How can a small protein grip a surface made largely of loops and short stretches of strand? This site on Stage III sporulation protein AH, from Eubacteriales, mixes exposed backbone with nonpolar and charged side chains. A binder has to cover the nonpolar parts while compensating any polar group that it takes away from water.

The target sequence, which may be one domain of the protein, is: MRVLLNEPIGEDYRSLIQFAFDVCDTFLFIKHSQRSYNQSFDKVVRELESDFIYCKEQNQWPGTISVPTAMVYYFHTSEKSKGIIKNITDSLFNWNAPNLPDDLCFLKGDKQWLVNTSHERLCDIITESESELEQLKTINGLIYRIVKK

The starting design, an 84-residue minibinder, is: SEPTPEDRIVLDILRDVYEVFKREKGPRERDADNLLDFFAELSEEAAANGGRAAGVDFSRYIFQSSRRLKELIREVPAEAARRQ

Predicted complex (target, then binder):
């Protein structure tokens, strides 16, 4: 089941990030070879260093297919990384060059959970859990639409 | 939404991928999800092979969301199917 969201911004962003950290064990973002991040990418990675798992050159990540490869950085969810991710910006779609890494996404084990394509302003949650759907409804400013597969 | 210039580049590539796909899949396996999976497989090969896979040139393709790719894919088979 895919749940398409309007822009998570402000307190709705922070609530969504809290929810993602409660459900998921991993998050990721992308460094595109064709984009400039000024100093923002290196700064964010340094702040998150204690939760770093690995980075890998990939042509695909949640919701996106690229032929020029990009570096995908993977991190554990933790109380520390939650605080950083909640406070570093005000919108999920701000996870876009040059001021932040691209496309913050969340994984639940091997499964994609929050899929964000910032430059297209598209994000969705992939879940079969009724309790997760109920918790999503508690985030007052989010408008969502359930999209069949 | 209407195709952008970038979408037209992707559509040209999708048409080439679709011709390869038709040679490898029977008519009942030619749905949009299977074509998207096939495109993803070739894109991975192309990324490792200088922008080319199975005779298809991906060099003008940069990246596209899977949702947008699926929308564009739905435009490709209708024209090809009418040649029967």
């Amino acid at each position: 089941m895919r749940v398409l969201l309007n822009e998570p911004i402000g307190e709705d962003y922070r609530s969504l990030i809290q929810f993602a950290f409660d459900v998921c064990d991993t998050f990721l973002f992308i460094k595109h070879s064709q984009r400039s991040y000024n100093q923002s990418f290196d700064k964010v990675v340094r702040e998150l260093e204690s939760d770093f798992i690995y980075c890998k050159e990939q042509n695909q990540w949640p919701g996106t297919i690229s032929v020029p490869t990009a570096m995908v950085y993977y991190f554990h969810t933790s109380e520390k990384s939650k605080g950083i991710i909640k406070n570093i910006t005000d919108s999920l779609f701000n996870w876009n060059a040059p001021n932040l890494p691209d496309d913050l996404c969340f994984l639940k084990g091997d499964k994609q959970w929050l899929v964000n394509t910032s430059h297209e302003r598209l994000c969705d949650i992939i879940t079969e859990s009724e309790s997760e759907l109920e918790q999503l409804k508690t985030i007052n400013g989010l408008i969502y639409r359930i999209v069949k597969k | 939404s209407e195709p952008t210039p970038e979408d037209r580049i992707v559509l040209d590539i999708l048409r080439d991928v679709y011709e390869v796909f038709k040679r490898e899949k029977g008519p009942r396996e030619r749905d949009a999800d299977n074509l998207l999976d096939f495109f993803a497989e070739l894109s991975e090969e192309a990324a490792a092979n200088g922008g080319r896979a199975a005779g298809v040139d991906f060099s003008r393709y940069i990246f596209q969301s899977s949702r947008r790719l699926k929308e564009l894919i739905r435009e490709v088979p209708a024209e090809a199917a009418r040649r029967q």

All structures and outcomes here are computed, and none is measured. Each step edits the working design, meaning the best one so far, and is judged against it.

What happens when I62V shortens a side chain in a binder loop? Predicted affinity is essentially unchanged, and I62 stays. Both residues hydrogen-bond to target S66 and V67 through their own backbone, which probably explains why losing a carbon matters so little.

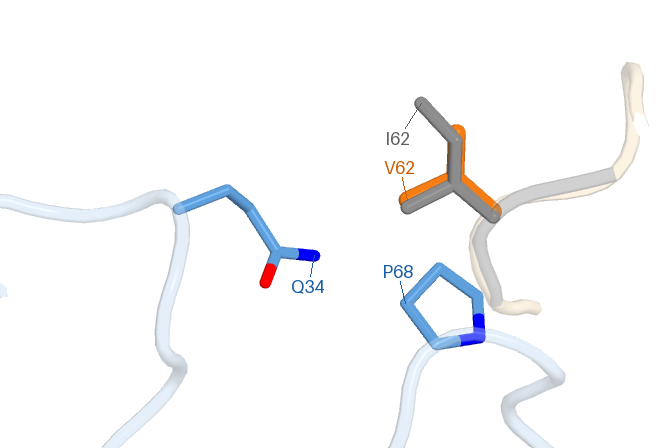
I62V is shown near target Q34 and P68, with the old side chain gray, the new one orange and the target's residues blue. Dashes in these pictures mark polar contacts in a single prediction; a bond that most other predictions lack is treated as absent in the text.

How does the binder fare with E44H in its second helix, Y61W in the loop and S65K in its strand? It ranks far lower, and the variant cannot be placed reliably on the target. In the working design, E44 rests against target N59, Y61 hydrogen-bonds to the backbone of target I65, and S65 hydrogen-bonds to target E120. The edits at 61 and 65 both trade a hydroxyl for bulk, a plausible cost, though neither is tested alone.

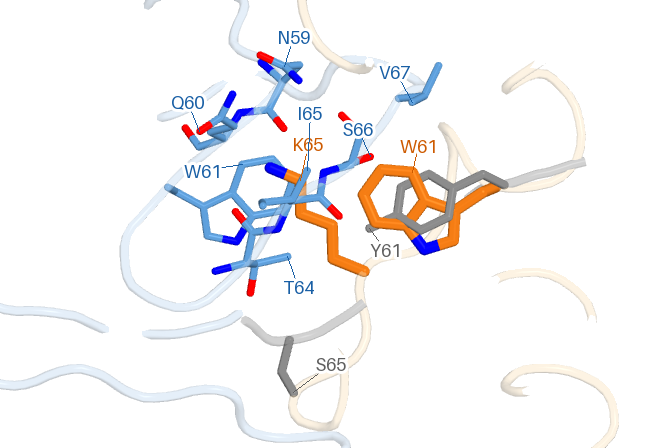
Y61W and S65K are overlaid on the earlier pose, near target T64, I65, S66 and V67.

What does S66K do at the start of the binder's third helix? It is computed to be favorable and joins the working design. Lysine keeps serine's backbone hydrogen bond and packing with target G63, and it also reaches target I65. The gain may come from the hydrocarbon stem of lysine, which can cover nonpolar surface that serine is too short to touch.

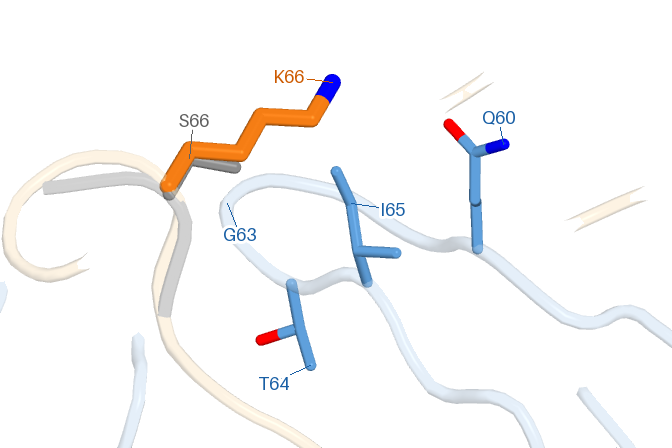
S66K is shown with target Q60, G63, T64 and I65.

Suppose A47Y in the second helix comes with F63T in the strand and K66Y just beyond it? Predicted affinity is much lower, and no dependable pose emerges. Binder F63 normally lies against target H32, T64, S66 and H119, a patch that threonine probably cannot span. The tyrosines might also crowd target N59 and G63, so the blame cannot be assigned.

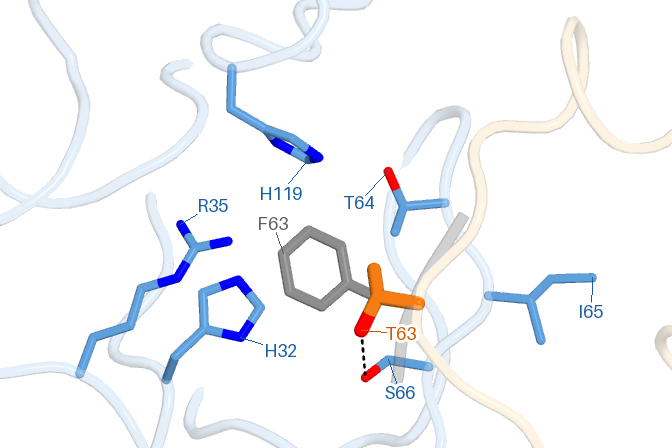
F63T is shown among target H32, T64, S66 and H119.

What follows if A46E and A47I replace neighboring alanines in the second helix? The pair is computed to be strongly unfavorable, leaving the binder's placement uncertain. Binder A46 only grazes target V67, while A47 sits against target N59. A charge beside valine, or a branched side chain where a methyl fits, could keep the helix from settling.

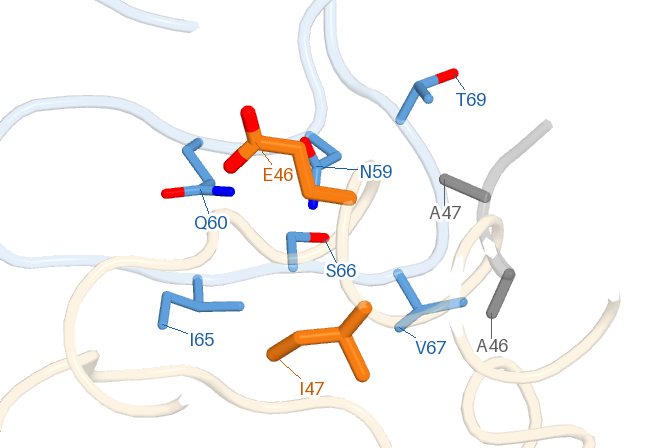
A46E and A47I are overlaid on the earlier pose, near target N59, V67 and T69.

Where do K25R in the first helix, S43A in the second and F63G in the strand leave the design? It ranks lower. Position 25 makes no lasting contact either way, A43 gives up serine's hydrogen bond to target N59, and binder G63 only skims the patch that phenylalanine covers. Binder A40 and I62 also lose backbone hydrogen bonds to target Q60 and V67, respectively. Glycine removes packing and adds flexibility, which makes it the likeliest cause.

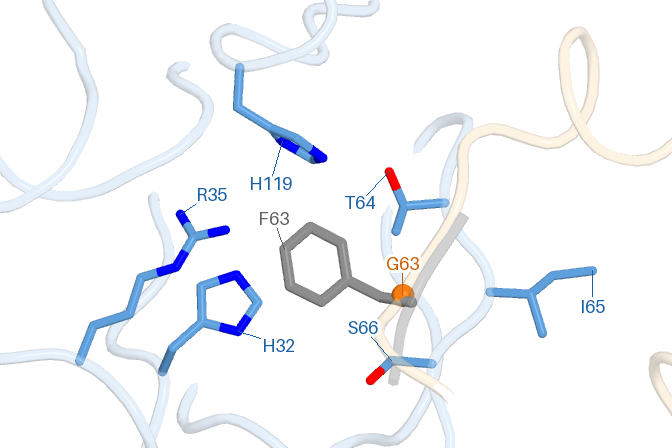
F63G is shown with target H32, R35, S66 and H119.

How about E44R with S65T in the strand and R67P in the third helix? Together they are expected to reduce affinity sharply, and the model finds no convincing pose. Threonine adds a branch where serine bonds to target E120. Proline removes the long side chain lying on target L122 and restricts the backbone. Either could disturb the fit, as could the charge reversal beside target N59.

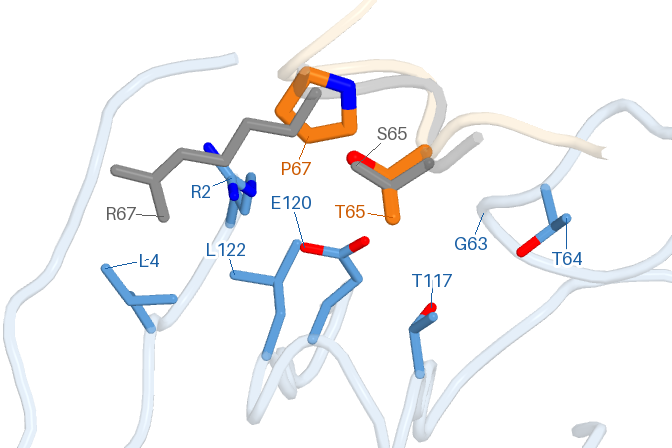
S65T and R67P are shown near target L4, T117, E120 and L122.

What comes of I62S, F63E and K66V, in and around the binder's strand? The variant ranks far lower, with no trustworthy bound structure. Positions 62 and 66 hydrogen-bond through backbone, which the new residues could in principle still do. However, glutamate puts a charge in place of a packed ring, and valine is a poorer helix former than lekine-like unbranched residues, so several costs may add up.

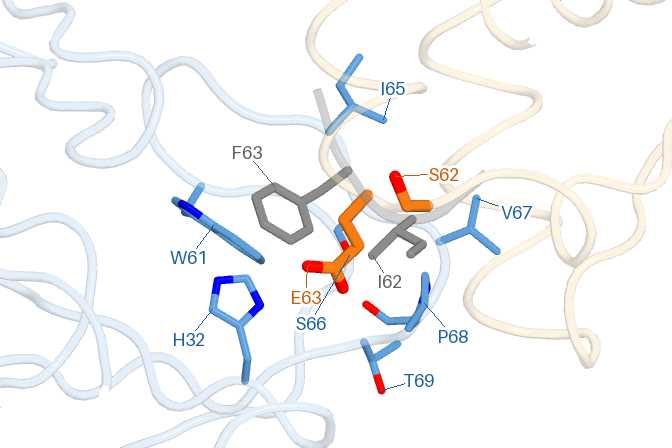
I62S and F63E are overlaid on the earlier pose, near target H32, S66 and V67.

And if A47N, S65E and R67W are made together? Predicted affinity is again far lower, and the pose is unresolved. Glutamate at binder position 65 would face target E120, likely turning a hydrogen bond into repulsion. The changes beside target N59 and L122 may contribute too.

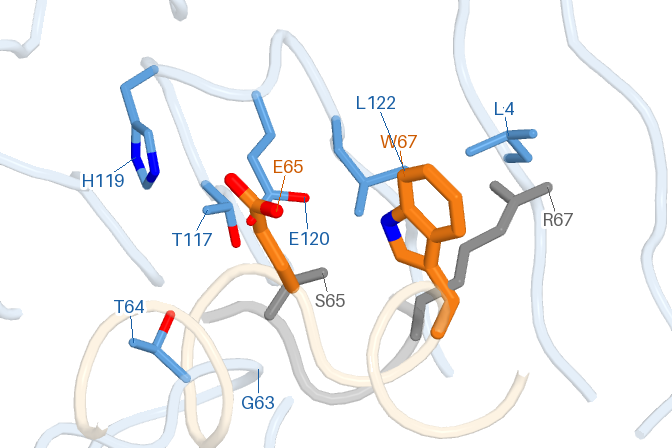
S65E and R67W are overlaid on the earlier pose, near target T117, E120 and L122.

What is the effect of Q64M, in the middle of the binder's strand? It is expected to enhance affinity greatly and is carried forward. The residue keeps the same backbone pairing with target I65, so its own contacts do not explain the gain. Elsewhere, binder F63 picks up packing against target R35 and W61, and binder D33 forms a salt bridge with target K149. Methionine may help the whole binder seat differently.

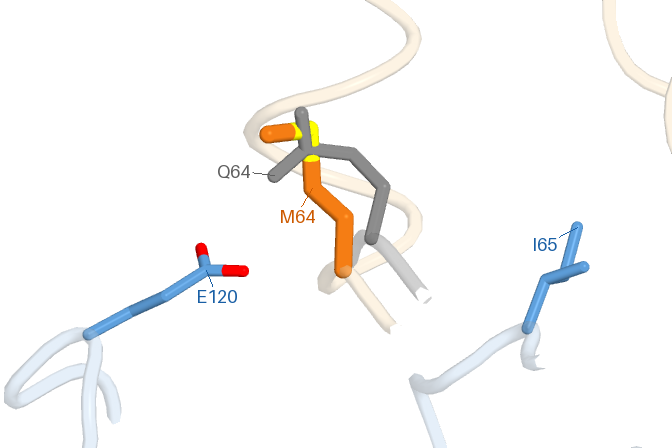
Q64M is shown with target I65 and E120.

How does the next strand position respond to S65Y? The edit is computed to be highly unfavorable, and the binder loses its well-defined placement. Serine tucks against target T117 and bonds to target E120 through both backbone and side chain. Tyrosine also has a hydroxyl, but holds it at the far end of a ring for which there is probably no room.

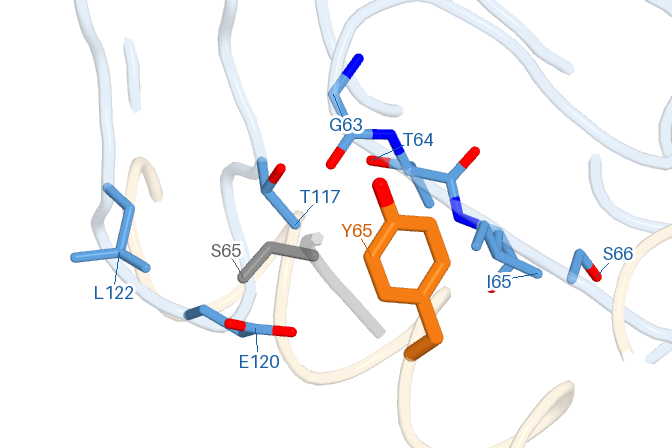
S65Y is overlaid on the earlier pose, near target T117, E120 and L122.

What does A47W do in the second helix? Predicted affinity is much lower. Alanine nestles against target N59 and V67, whereas tryptophan reaches target E57 and T69 and hydrogen-bonds to the latter. Binder K66 gains a hydrogen bond to target Q60, but binder R67 loses a salt bridge with target D124. The ring seems to shift the binder, and the new contacts evidently do not repay that.

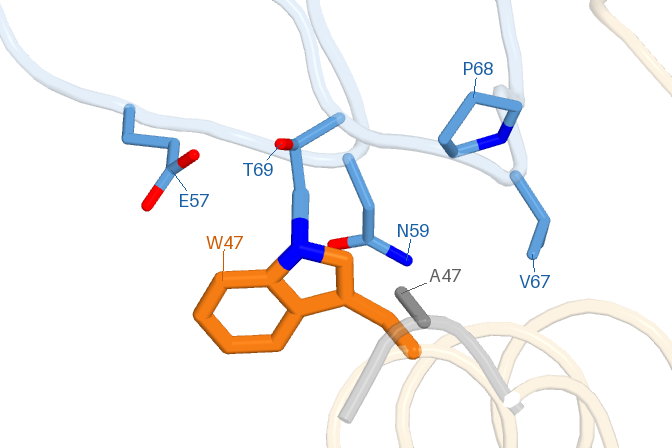
A47W is shown with target E57, N59, V67 and T69.

What if A40D in the second helix, F63Q in the strand and K70Q in the third helix arrive together? The design ranks far lower. D40 hydrogen-bonds to target Q60, and Q63 to target H32, D103 and H119, while position 70 has no steady partner. Meanwhile, the salt bridges to target K149 and D124 disappear, as does the packing of binder L69 against target I65. New hydrogen bonds often only replace those made with water, and here they may be a poor trade.

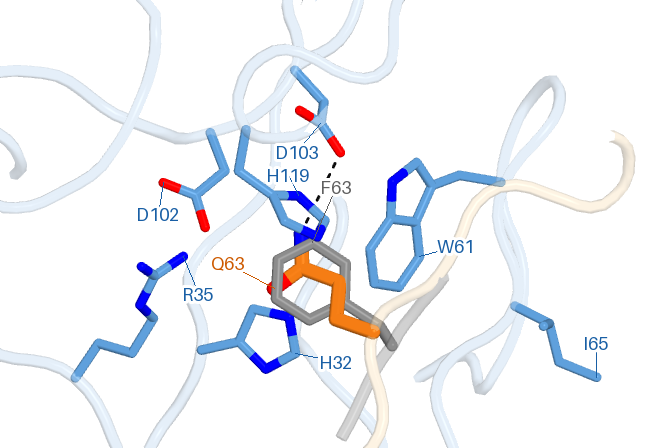
F63Q is shown among target H32, W61, D103 and H119.

How does A40Q fare alone? It is expected to reduce affinity. Glutamine packs against target I65, which alanine only brushes, and binder F63 gains a backbone hydrogen bond to target H119. Yet binder A47 leaves target V67 and the salt bridge to target K149 breaks, suggesting that the longer side chain nudges the helix out of place.

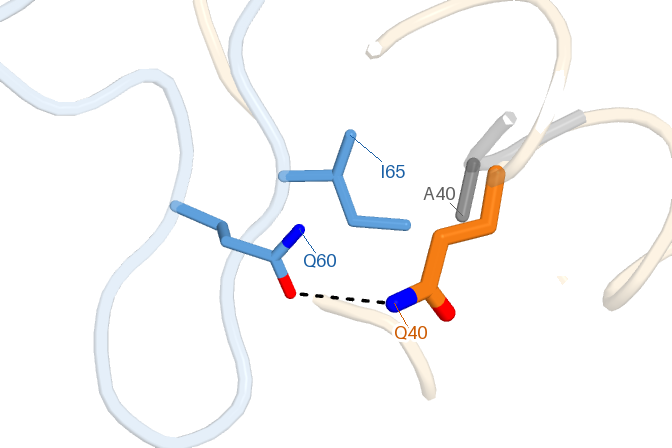
A40Q is shown beside target Q60 and I65.

What about A46V, farther along that helix? It is computed to be unfavorable. Valine, like alanine, makes only glancing contact with target V67, so the effect appears indirect. Binder Y61 gains packing against target H32 and Q34 but loses its hydrogen bond to the backbone of target I65. The contact between binder A47 and target V67 also goes, along with the salt bridge to target K149.

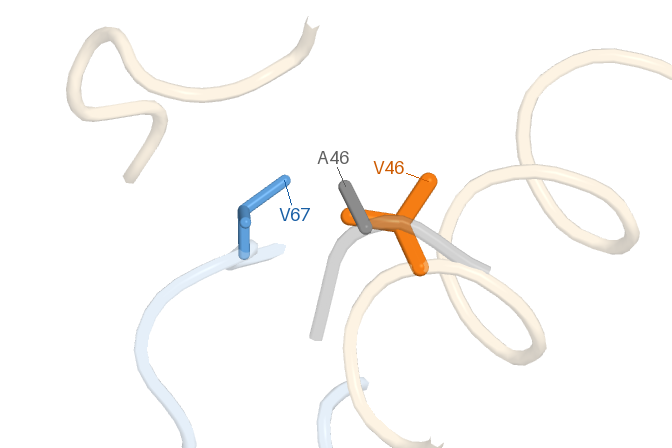
A46V is shown beside target V67.

Where do S43M in the second helix, F58W in the loop and M64I in the strand lead? Predicted affinity is lower. M43 exchanges a hydrogen bond for packing across target N59, Q60, I65 and V67, but binder F39 and A47 lose their own packing. W58 has less contact with target V67 than phenylalanine does, and I64 keeps the backbone pairing. Added bulk may be displacing neighbors, although the edits cannot be separated.

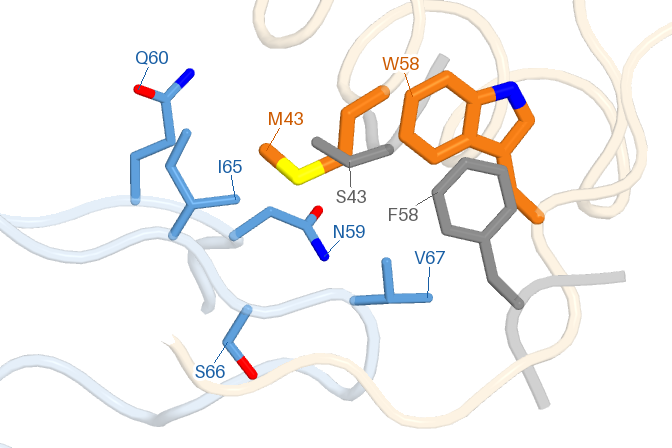
S43M and F58W are shown with target N59, Q60, I65 and V67.

What happens when S43A is paired with I62R in the loop? The pair ranks higher, and both edits enter the working design. A43 again forfeits the hydrogen bond to target N59. R62 keeps the backbone bonds to target S66 and V67 and adds a hydrogen bond to target Q34, despite the nearby positive charge of target R35. Binder F63 loses some packing. Either edit could supply the gain, but the result strengthens the suspicion that F63G causes the loss in the earlier step containing S43A.

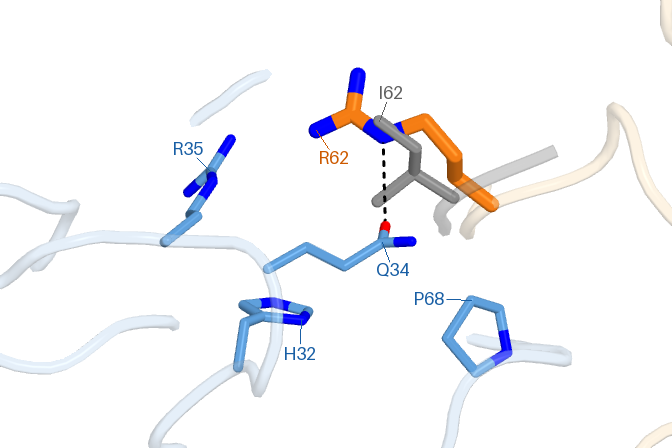
I62R is shown with target H32, Q34, R35 and P68.

How do E29P in a loop, E44K in the second helix and F63R in the strand work out? They are expected to enhance affinity, and all are kept. P29 has no steady target contact, and K44 rests on target N59 as glutamate does. R63 preserves packing against target H32, S66 and H119, though it lies near the like charge of target R35. Its long stem and flat tip may stand in for a ring better than the smaller residues tried here, but the contacts do not reveal which edit helps.

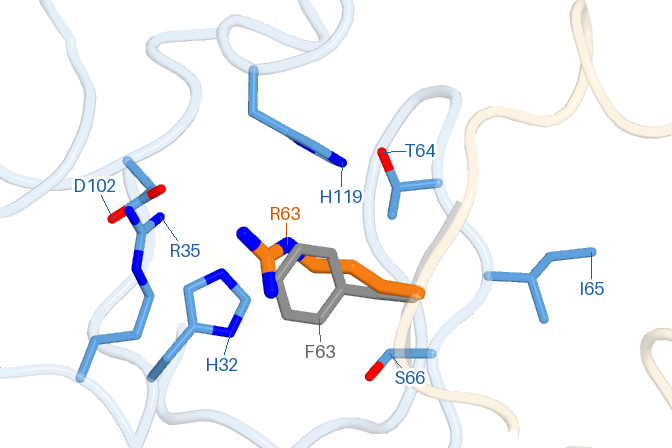
F63R is shown among target H32, R35, S66, D102 and H119.

This working design is the best overall and ranks far higher than the start. It carries E29P, S43A, E44K, I62R, F63R, Q64M and S66K, and its sequence is: SEPTPEDRIVLDILRDVYEVFKREKGPRPRDADNLLDFFAELAKEAAANGGRAAGVDFSRYRRMSKRRLKELIREVPAEAARRQ

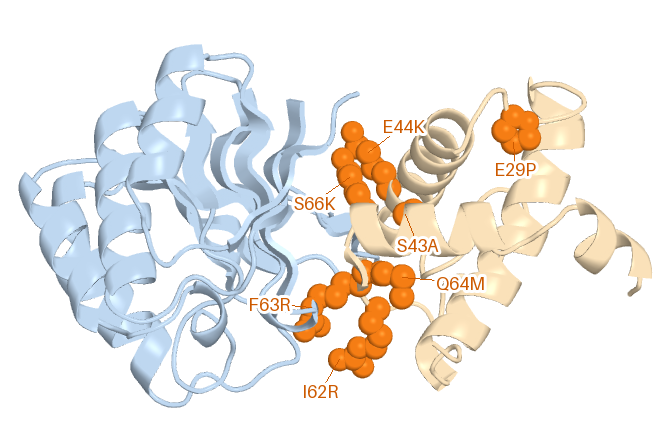
The final complex is shown with the target pale blue, the binder pale orange and the side chains that differ from the start as orange spheres.

What, then, does this target want? The predictions favor a binder that pairs with its exposed backbone, using binder positions 62, 64 and 66 to meet target V67, I65 and G63. Methionine at 64 and lysine at 66 are the individually supported gains, while arginine at 62 is favored as part of a pair. Around this pairing, binder F39, F58, Y61 and L69 cover target I65 and V67 with nonpolar surface, and binder R67 lies on target L4 and L122 while forming a salt bridge with target D124.

Binder position 63 appears to need a large side chain with a flat group, phenylalanine or arginine, against target H32 and H119. Position 65 does best as a small serine facing target E120, and the second helix does best with alanines at 40, 46 and 47. The predictions disfavor enlarging these small residues, shrinking position 63, or adding hydrogen bonds at the expense of existing packing and salt bridges.